Shaping a nanobody against 5-carboxymethyl-2-hydroxymuconate isomerase

The target is 5-carboxymethyl-2-hydroxymuconate isomerase from Rhodospirillales: MPHLIIEYAAPLAEDINIQDLVEAVFTGAVQSGLFNTKAIKARAHACDNYWVGGTKQAFVHVEIKLLPGRNNDQKKDLTQRVFDQVSAHVKDDVAISVELNDLDANCYTKHS

The starting binder is a 112-residue nanobody: EVQLVESGGGLVQAGGSLRLSCVASGIDLNTFGIAWYRQPPGNERDWVATINGVGTNYADSVKGRFTVSRDNAKNTLYLQMNSLEPEDTATYYCWDDDDVIWGQGTLVTVSS

The site lies mostly in the target's loops, around L34 to N36, L67 to N71 and the C-terminal stretch, with helices supplying A39 and Q74. Residues are numbered sequentially along each chain, not by an antibody scheme. All structures and binding outcomes here are predictions, with no measured affinities behind them. Each mutant is built on, and compared with, the best design so far, called the incumbent.

What happens when W95S and I101L are made together in CDR3? The mutant is a far poorer predicted binder, and the starting design stays. Beforehand, binder W95 rests against target L67, while I101 has no steady contact. Afterward, the complex cannot be modelled with confidence, so there are no new contacts to inspect, and neither swap can be singled out.

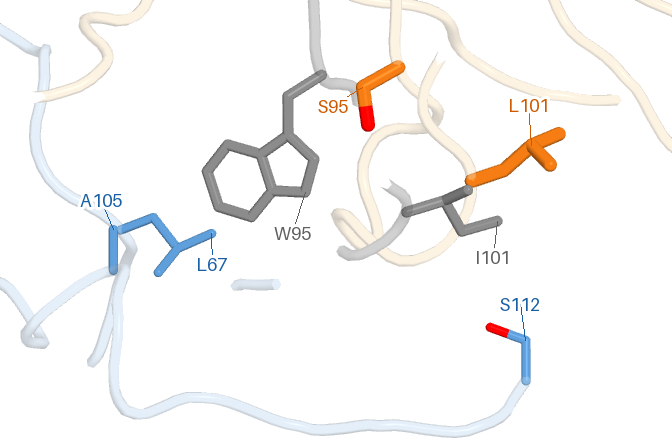
W95S and I101L are shown with target L67, A105 and S112, with old side chains gray, new ones orange and target residues blue. In every panel, a dashed line is a polar contact in that particular model; some don't hold up in repeat predictions, and the text doesn't count them.

How does the binder respond to I34L in CDR1 with N52F in CDR2? Predicted binding is stronger, and this mutant becomes the incumbent. Binder position 34 makes no lasting contact either way. N52 only grazes target G33, L34 and Q74, whereas F52 lies against G69 and R70, although binder V54 loses its packing on target L34 and Q74. A flat ring plausibly suits the exposed glycine and the long arginine side chain, but the gain belongs to the pair of swaps.

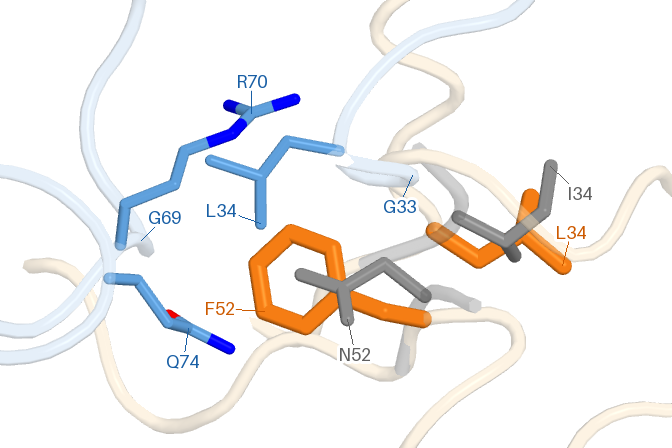
N52F and I34L are shown with target G33, L34, G69, R70 and Q74.

What does T50V do in CDR2? It gives a poorer predicted binder and is set aside. Valine has nearly the shape of threonine, with a methyl in place of the hydroxyl, and it still sits against target G69. Nearby, binder N57 gains packing on G69, but F52 comes away from both G69 and R70. The cost may therefore be indirect, arising from how position 50 seats its neighbours.

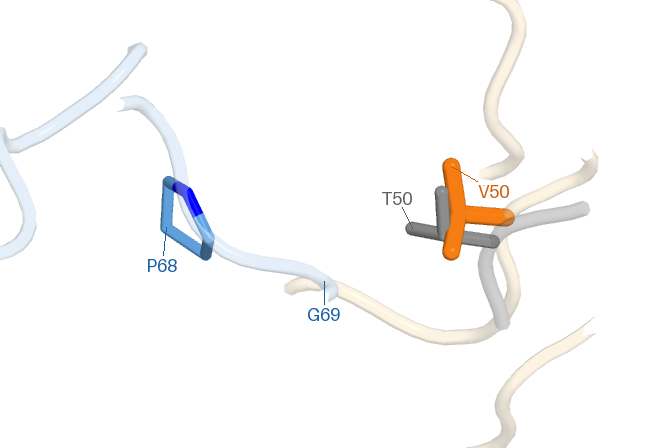
T50V is shown beside target P68 and G69.

And T50S combined with N57K, also in CDR2? Predicted binding is much weaker, so neither swap is kept. In the incumbent, T50 touches target G69, and N57 hydrogen-bonds to the G69 backbone, N71 and Q74. The mutant has no reliable modelled pose. Lysine is longer than asparagine and its side chain cannot accept a hydrogen bond, which could matter here, but the serine may contribute too.

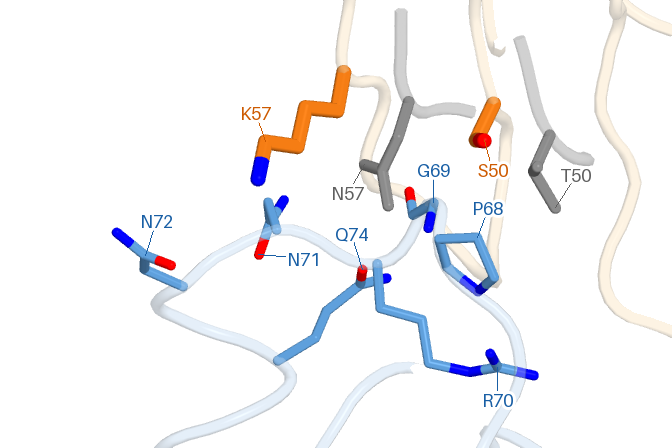
N57K and T50S are shown with target P68 to N72 and Q74.

What comes of N57Y alone? This mutant is a far poorer predicted binder and is dropped. The hydrogen bonds from N57 to target G69, N71 and Q74 give way to a complex that cannot be placed with any confidence. Asparagine's compact amide both donates and accepts, and the likely reading is that a bulky ring with a distant hydroxyl cannot serve the same partners.

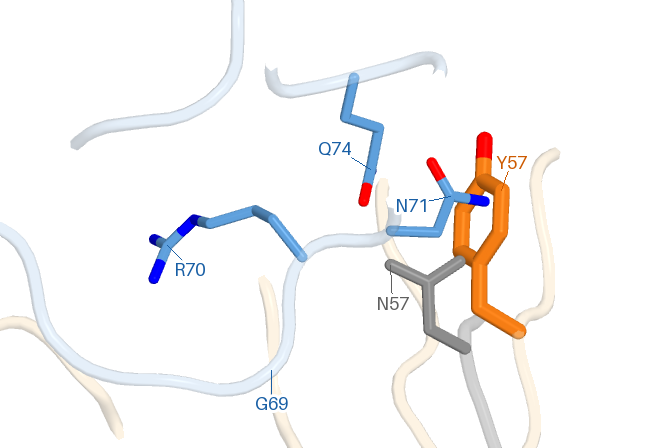
N57Y is shown with target G69, R70, N71 and Q74.

How does F52Y compare with the incumbent? Its predicted binding is weaker, and phenylalanine stays. Tyrosine still lies along target R70 and adds a hydrogen bond to it, but the packing on G69 goes, as does that of binder F32 on target F35. The new bond apparently does not repay the lost packing or the cost of drawing a hydroxyl out of water.

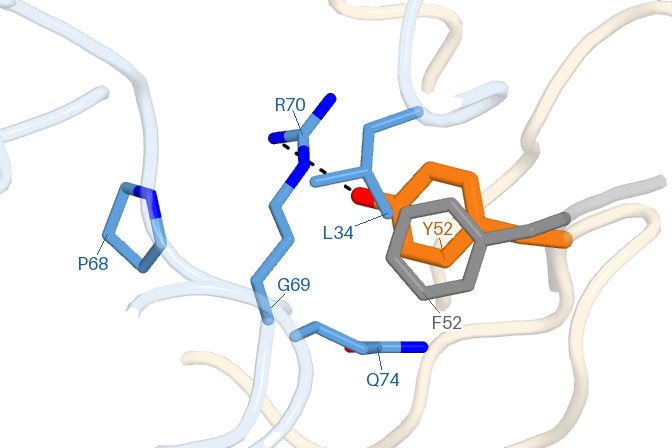
F52Y is shown with target L34, P68, G69, R70 and Q74.

What about F52E at the same position? The result is a poorer predicted binder, leaving the incumbent in place. Glutamate forms a salt bridge with target R70, replacing the ring's packing on G69 and R70. Opposite charges attract, but both must shed water to pair up, and this spot seems to reward a broad nonpolar face more.

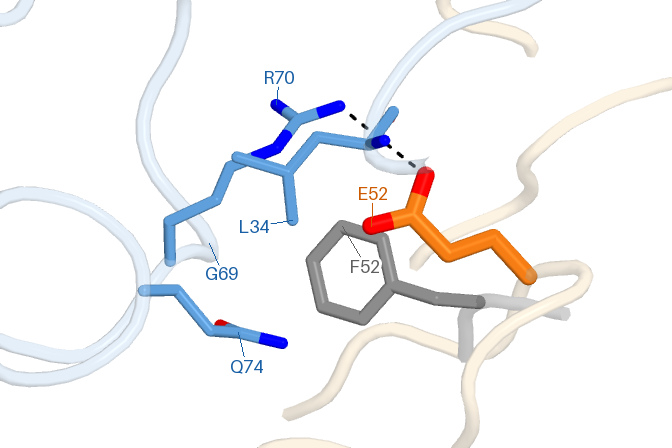
F52E is shown with target L34, G69, R70 and Q74.

What follows from G33I in the binder's CDR1? The mutant is a better predicted binder and takes over as incumbent. The glycine has no steady contact, whereas isoleucine reaches target F35, which binder F32 now leaves. Binder F52 also shifts, gaining target L34 and giving up G69. A branched hydrocarbon is a natural partner for phenylalanine and probably fills space that glycine leaves empty.

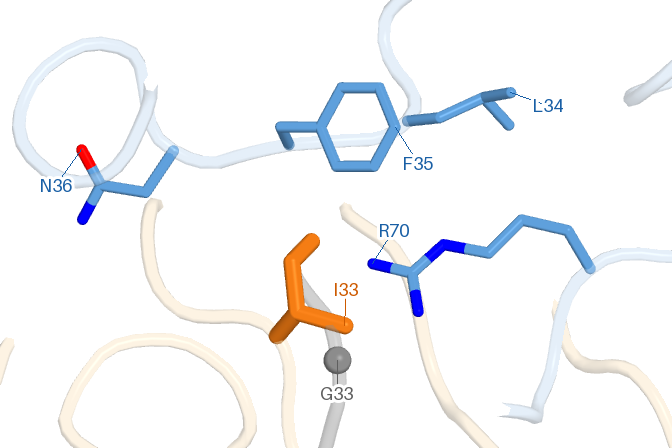
G33I is shown with target L34, F35, N36 and R70.

How does D97F fare in CDR3? Predicted binding is far weaker, and the swap is discarded. Binder D97 forms a salt bridge with target R70, while F97 instead presses against L67 and R70. Other contacts appear: binder I33 touches target L34 and bonds through its backbone to N36, and binder Y37 bonds to the P68 backbone. These additions do not make up the difference, suggesting that R70 needs a charged partner at this position.

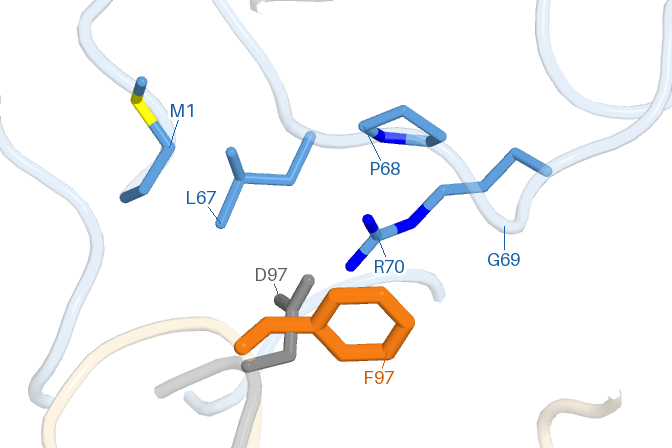
D97F is shown with target M1 and L67 to R70.

Where does F52D leave the design? It is a much poorer predicted binder, so F52 remains. The ring's packing on target L34 and R70 dwindles to glancing contact with L34, R70 and Q74, though binder V54 picks up target G33. Unlike glutamate earlier, aspartate makes no salt bridge. It is probably too short, surrendering the ring's surface while bringing an unpaired charge.

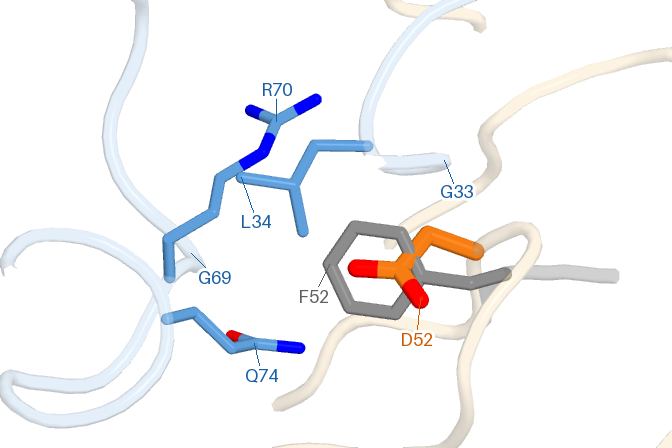
F52D is shown with target G33, L34, G69, R70 and Q74.

What is the effect of D97Y? Predicted binding weakens, and the incumbent holds. Tyrosine leans on target L67 and hydrogen-bonds to the P68 backbone, and binder I33 gains contact with target L34, but the salt bridge to R70 is gone. The hydroxyl's bond may explain why the setback is milder than with phenylalanine, yet neither ring replaces the charge.

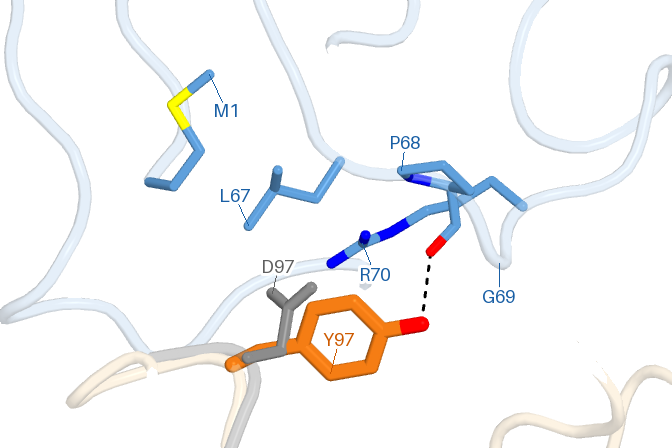
D97Y is shown with target M1 and L67 to R70.

What does I33T change? It yields a poorer predicted binder, and isoleucine is retained. Where I33 sits against target F35, threonine merely brushes L34, F35, N36 and R70, and binder F52 loses its packing on R70. Threonine is branched like isoleucine but smaller and more polar. Together with the glycine comparison, this suggests that position 33 needs enough nonpolar bulk to reach F35.

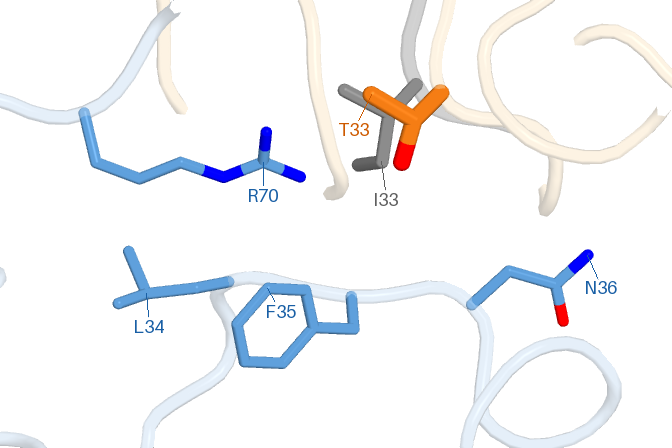
I33T is shown with target L34, F35, N36 and R70.

How does W95Q play out in CDR3? Predicted binding is stronger, making this mutant the incumbent. Tryptophan packs against target L67 and A105, while glutamine only skims L67. The gains come elsewhere: binder F32 meets target K38, binder D98 makes a backbone-to-backbone hydrogen bond with M1, and binder D99 forms a salt bridge with K110, which binder V100 releases. Removing the large ring may let CDR3 settle differently. The earlier W95S mutant also carried I101L, so it cannot show whether serine alone would do likewise.

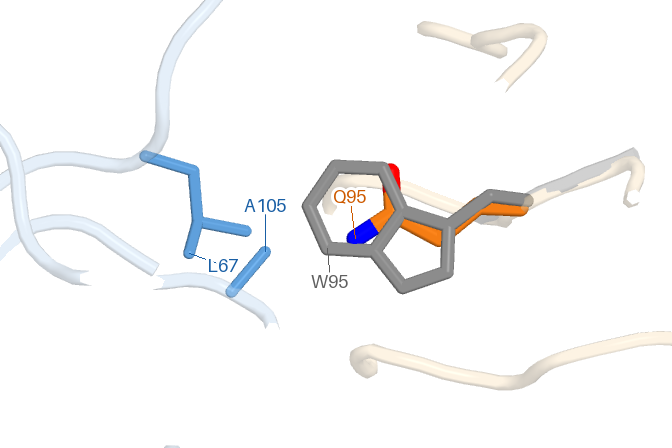
W95Q is shown with target L67 and A105.

What results from F52L together with N57L? The mutant is a far poorer predicted binder and is not kept. Binder F52 lies against target R70, whereas L52 makes only faint contact with L34, R70 and Q74. L57 touches R70 and N71, but its side chain cannot make asparagine's hydrogen bonds to the G69 backbone and Q74. Either loss could be costly, and the pair does not separate them.

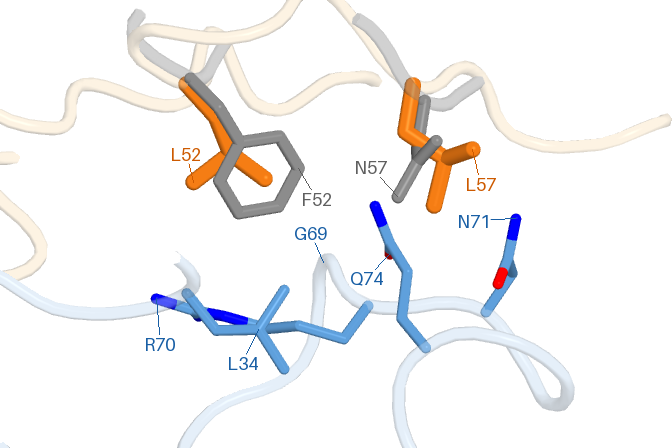
N57L and F52L are shown with target L34, G69, R70, N71 and Q74.

And N57I by itself? Predicted binding is much weaker, and asparagine stays. The hydrogen bonds to target G69 and Q74 have no counterpart in isoleucine's side chain, and no dependable pose emerges. Isoleucine is much closer to asparagine in size than tyrosine is, so the amide's chemistry probably matters as well as its compactness.

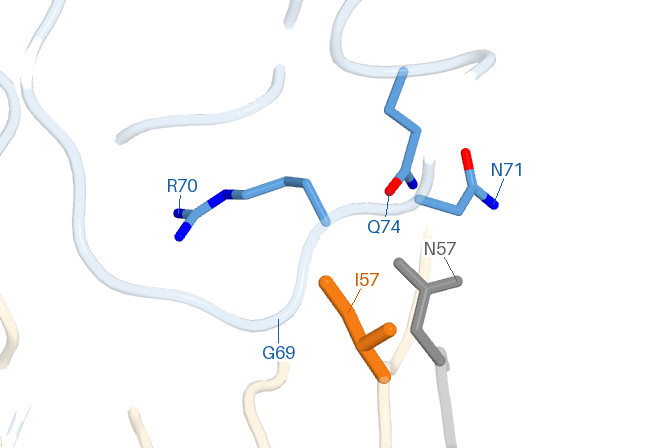
N57I is shown with target G69, R70, N71 and Q74.

What does D97Y do now that the binder carries Q95? It makes a far poorer predicted binder, and the incumbent stands. Tyrosine contacts target M1, L67 and R70 and hydrogen-bonds to R70 and the L67 backbone. However, the salt bridge to R70 disappears, and binder F32 leaves target K38. The penalty is larger than with W95 present, perhaps because the swap also undoes a contact gained with W95Q.

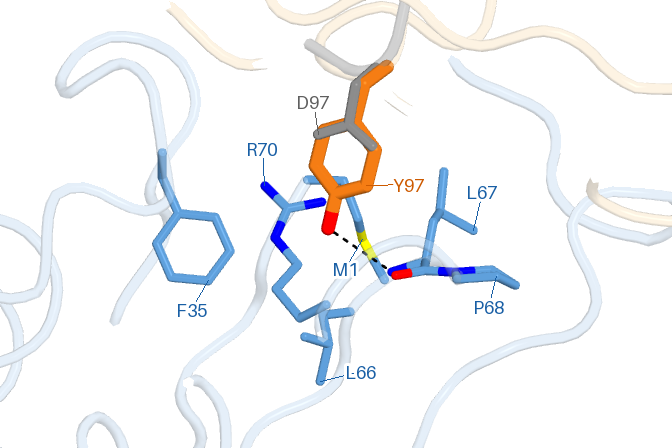
D97Y is shown with target M1, F35, L66, L67, P68 and R70.

The best design overall carries G33I, I34L, N52F and W95Q, and is a far better predicted binder than the start, with a confidently modelled interface: EVQLVESGGGLVQAGGSLRLSCVASGIDLNTFILAWYRQPPGNERDWVATIFGVGTNYADSVKGRFTVSRDNAKNTLYLQMNSLEPEDTATYYCQDDDDVIWGQGTLVTVSS

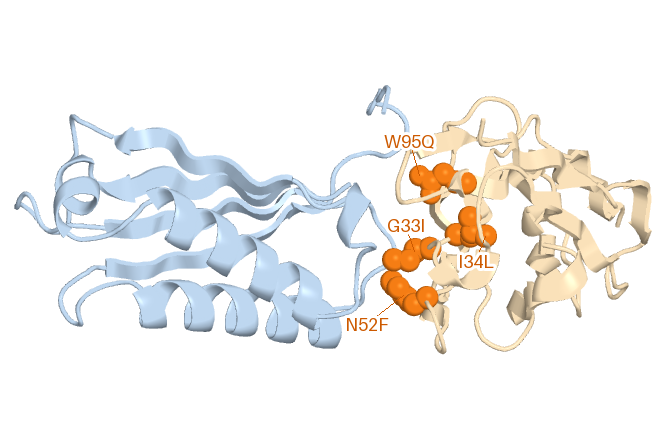
The final complex is shown with the target pale blue, the binder pale orange and the side chains that differ from the start as orange spheres.

So what does this target want from a binder? The predictions favor a close fit to its G69 and R70 loop: an aspartate at binder position 97 to pair with R70, a phenylalanine at 52 to lie along it, a threonine at 50 against G69, and an asparagine at 57 to bond with the G69 backbone and Q74. They also favor a sizeable nonpolar side chain at 33, such as isoleucine, against target F35, and glutamine over tryptophan at 95.

Further modelled contacts come from positions that are never swapped. Binder D98 and D99 engage target M1, N36, K110 and S112, while framework residues Y37, E44, R45, W47 and W102 cover target P68, G69, A105 and N106.

The predictions disfavor aromatic rings at 97, acids or tyrosine at 52, valine at 50, threonine or glycine at 33, and every mutant that replaces N57. Here an added contact is no assurance of stronger predicted binding, especially when it displaces the salt bridge from D97 or the hydrogen bonds from N57.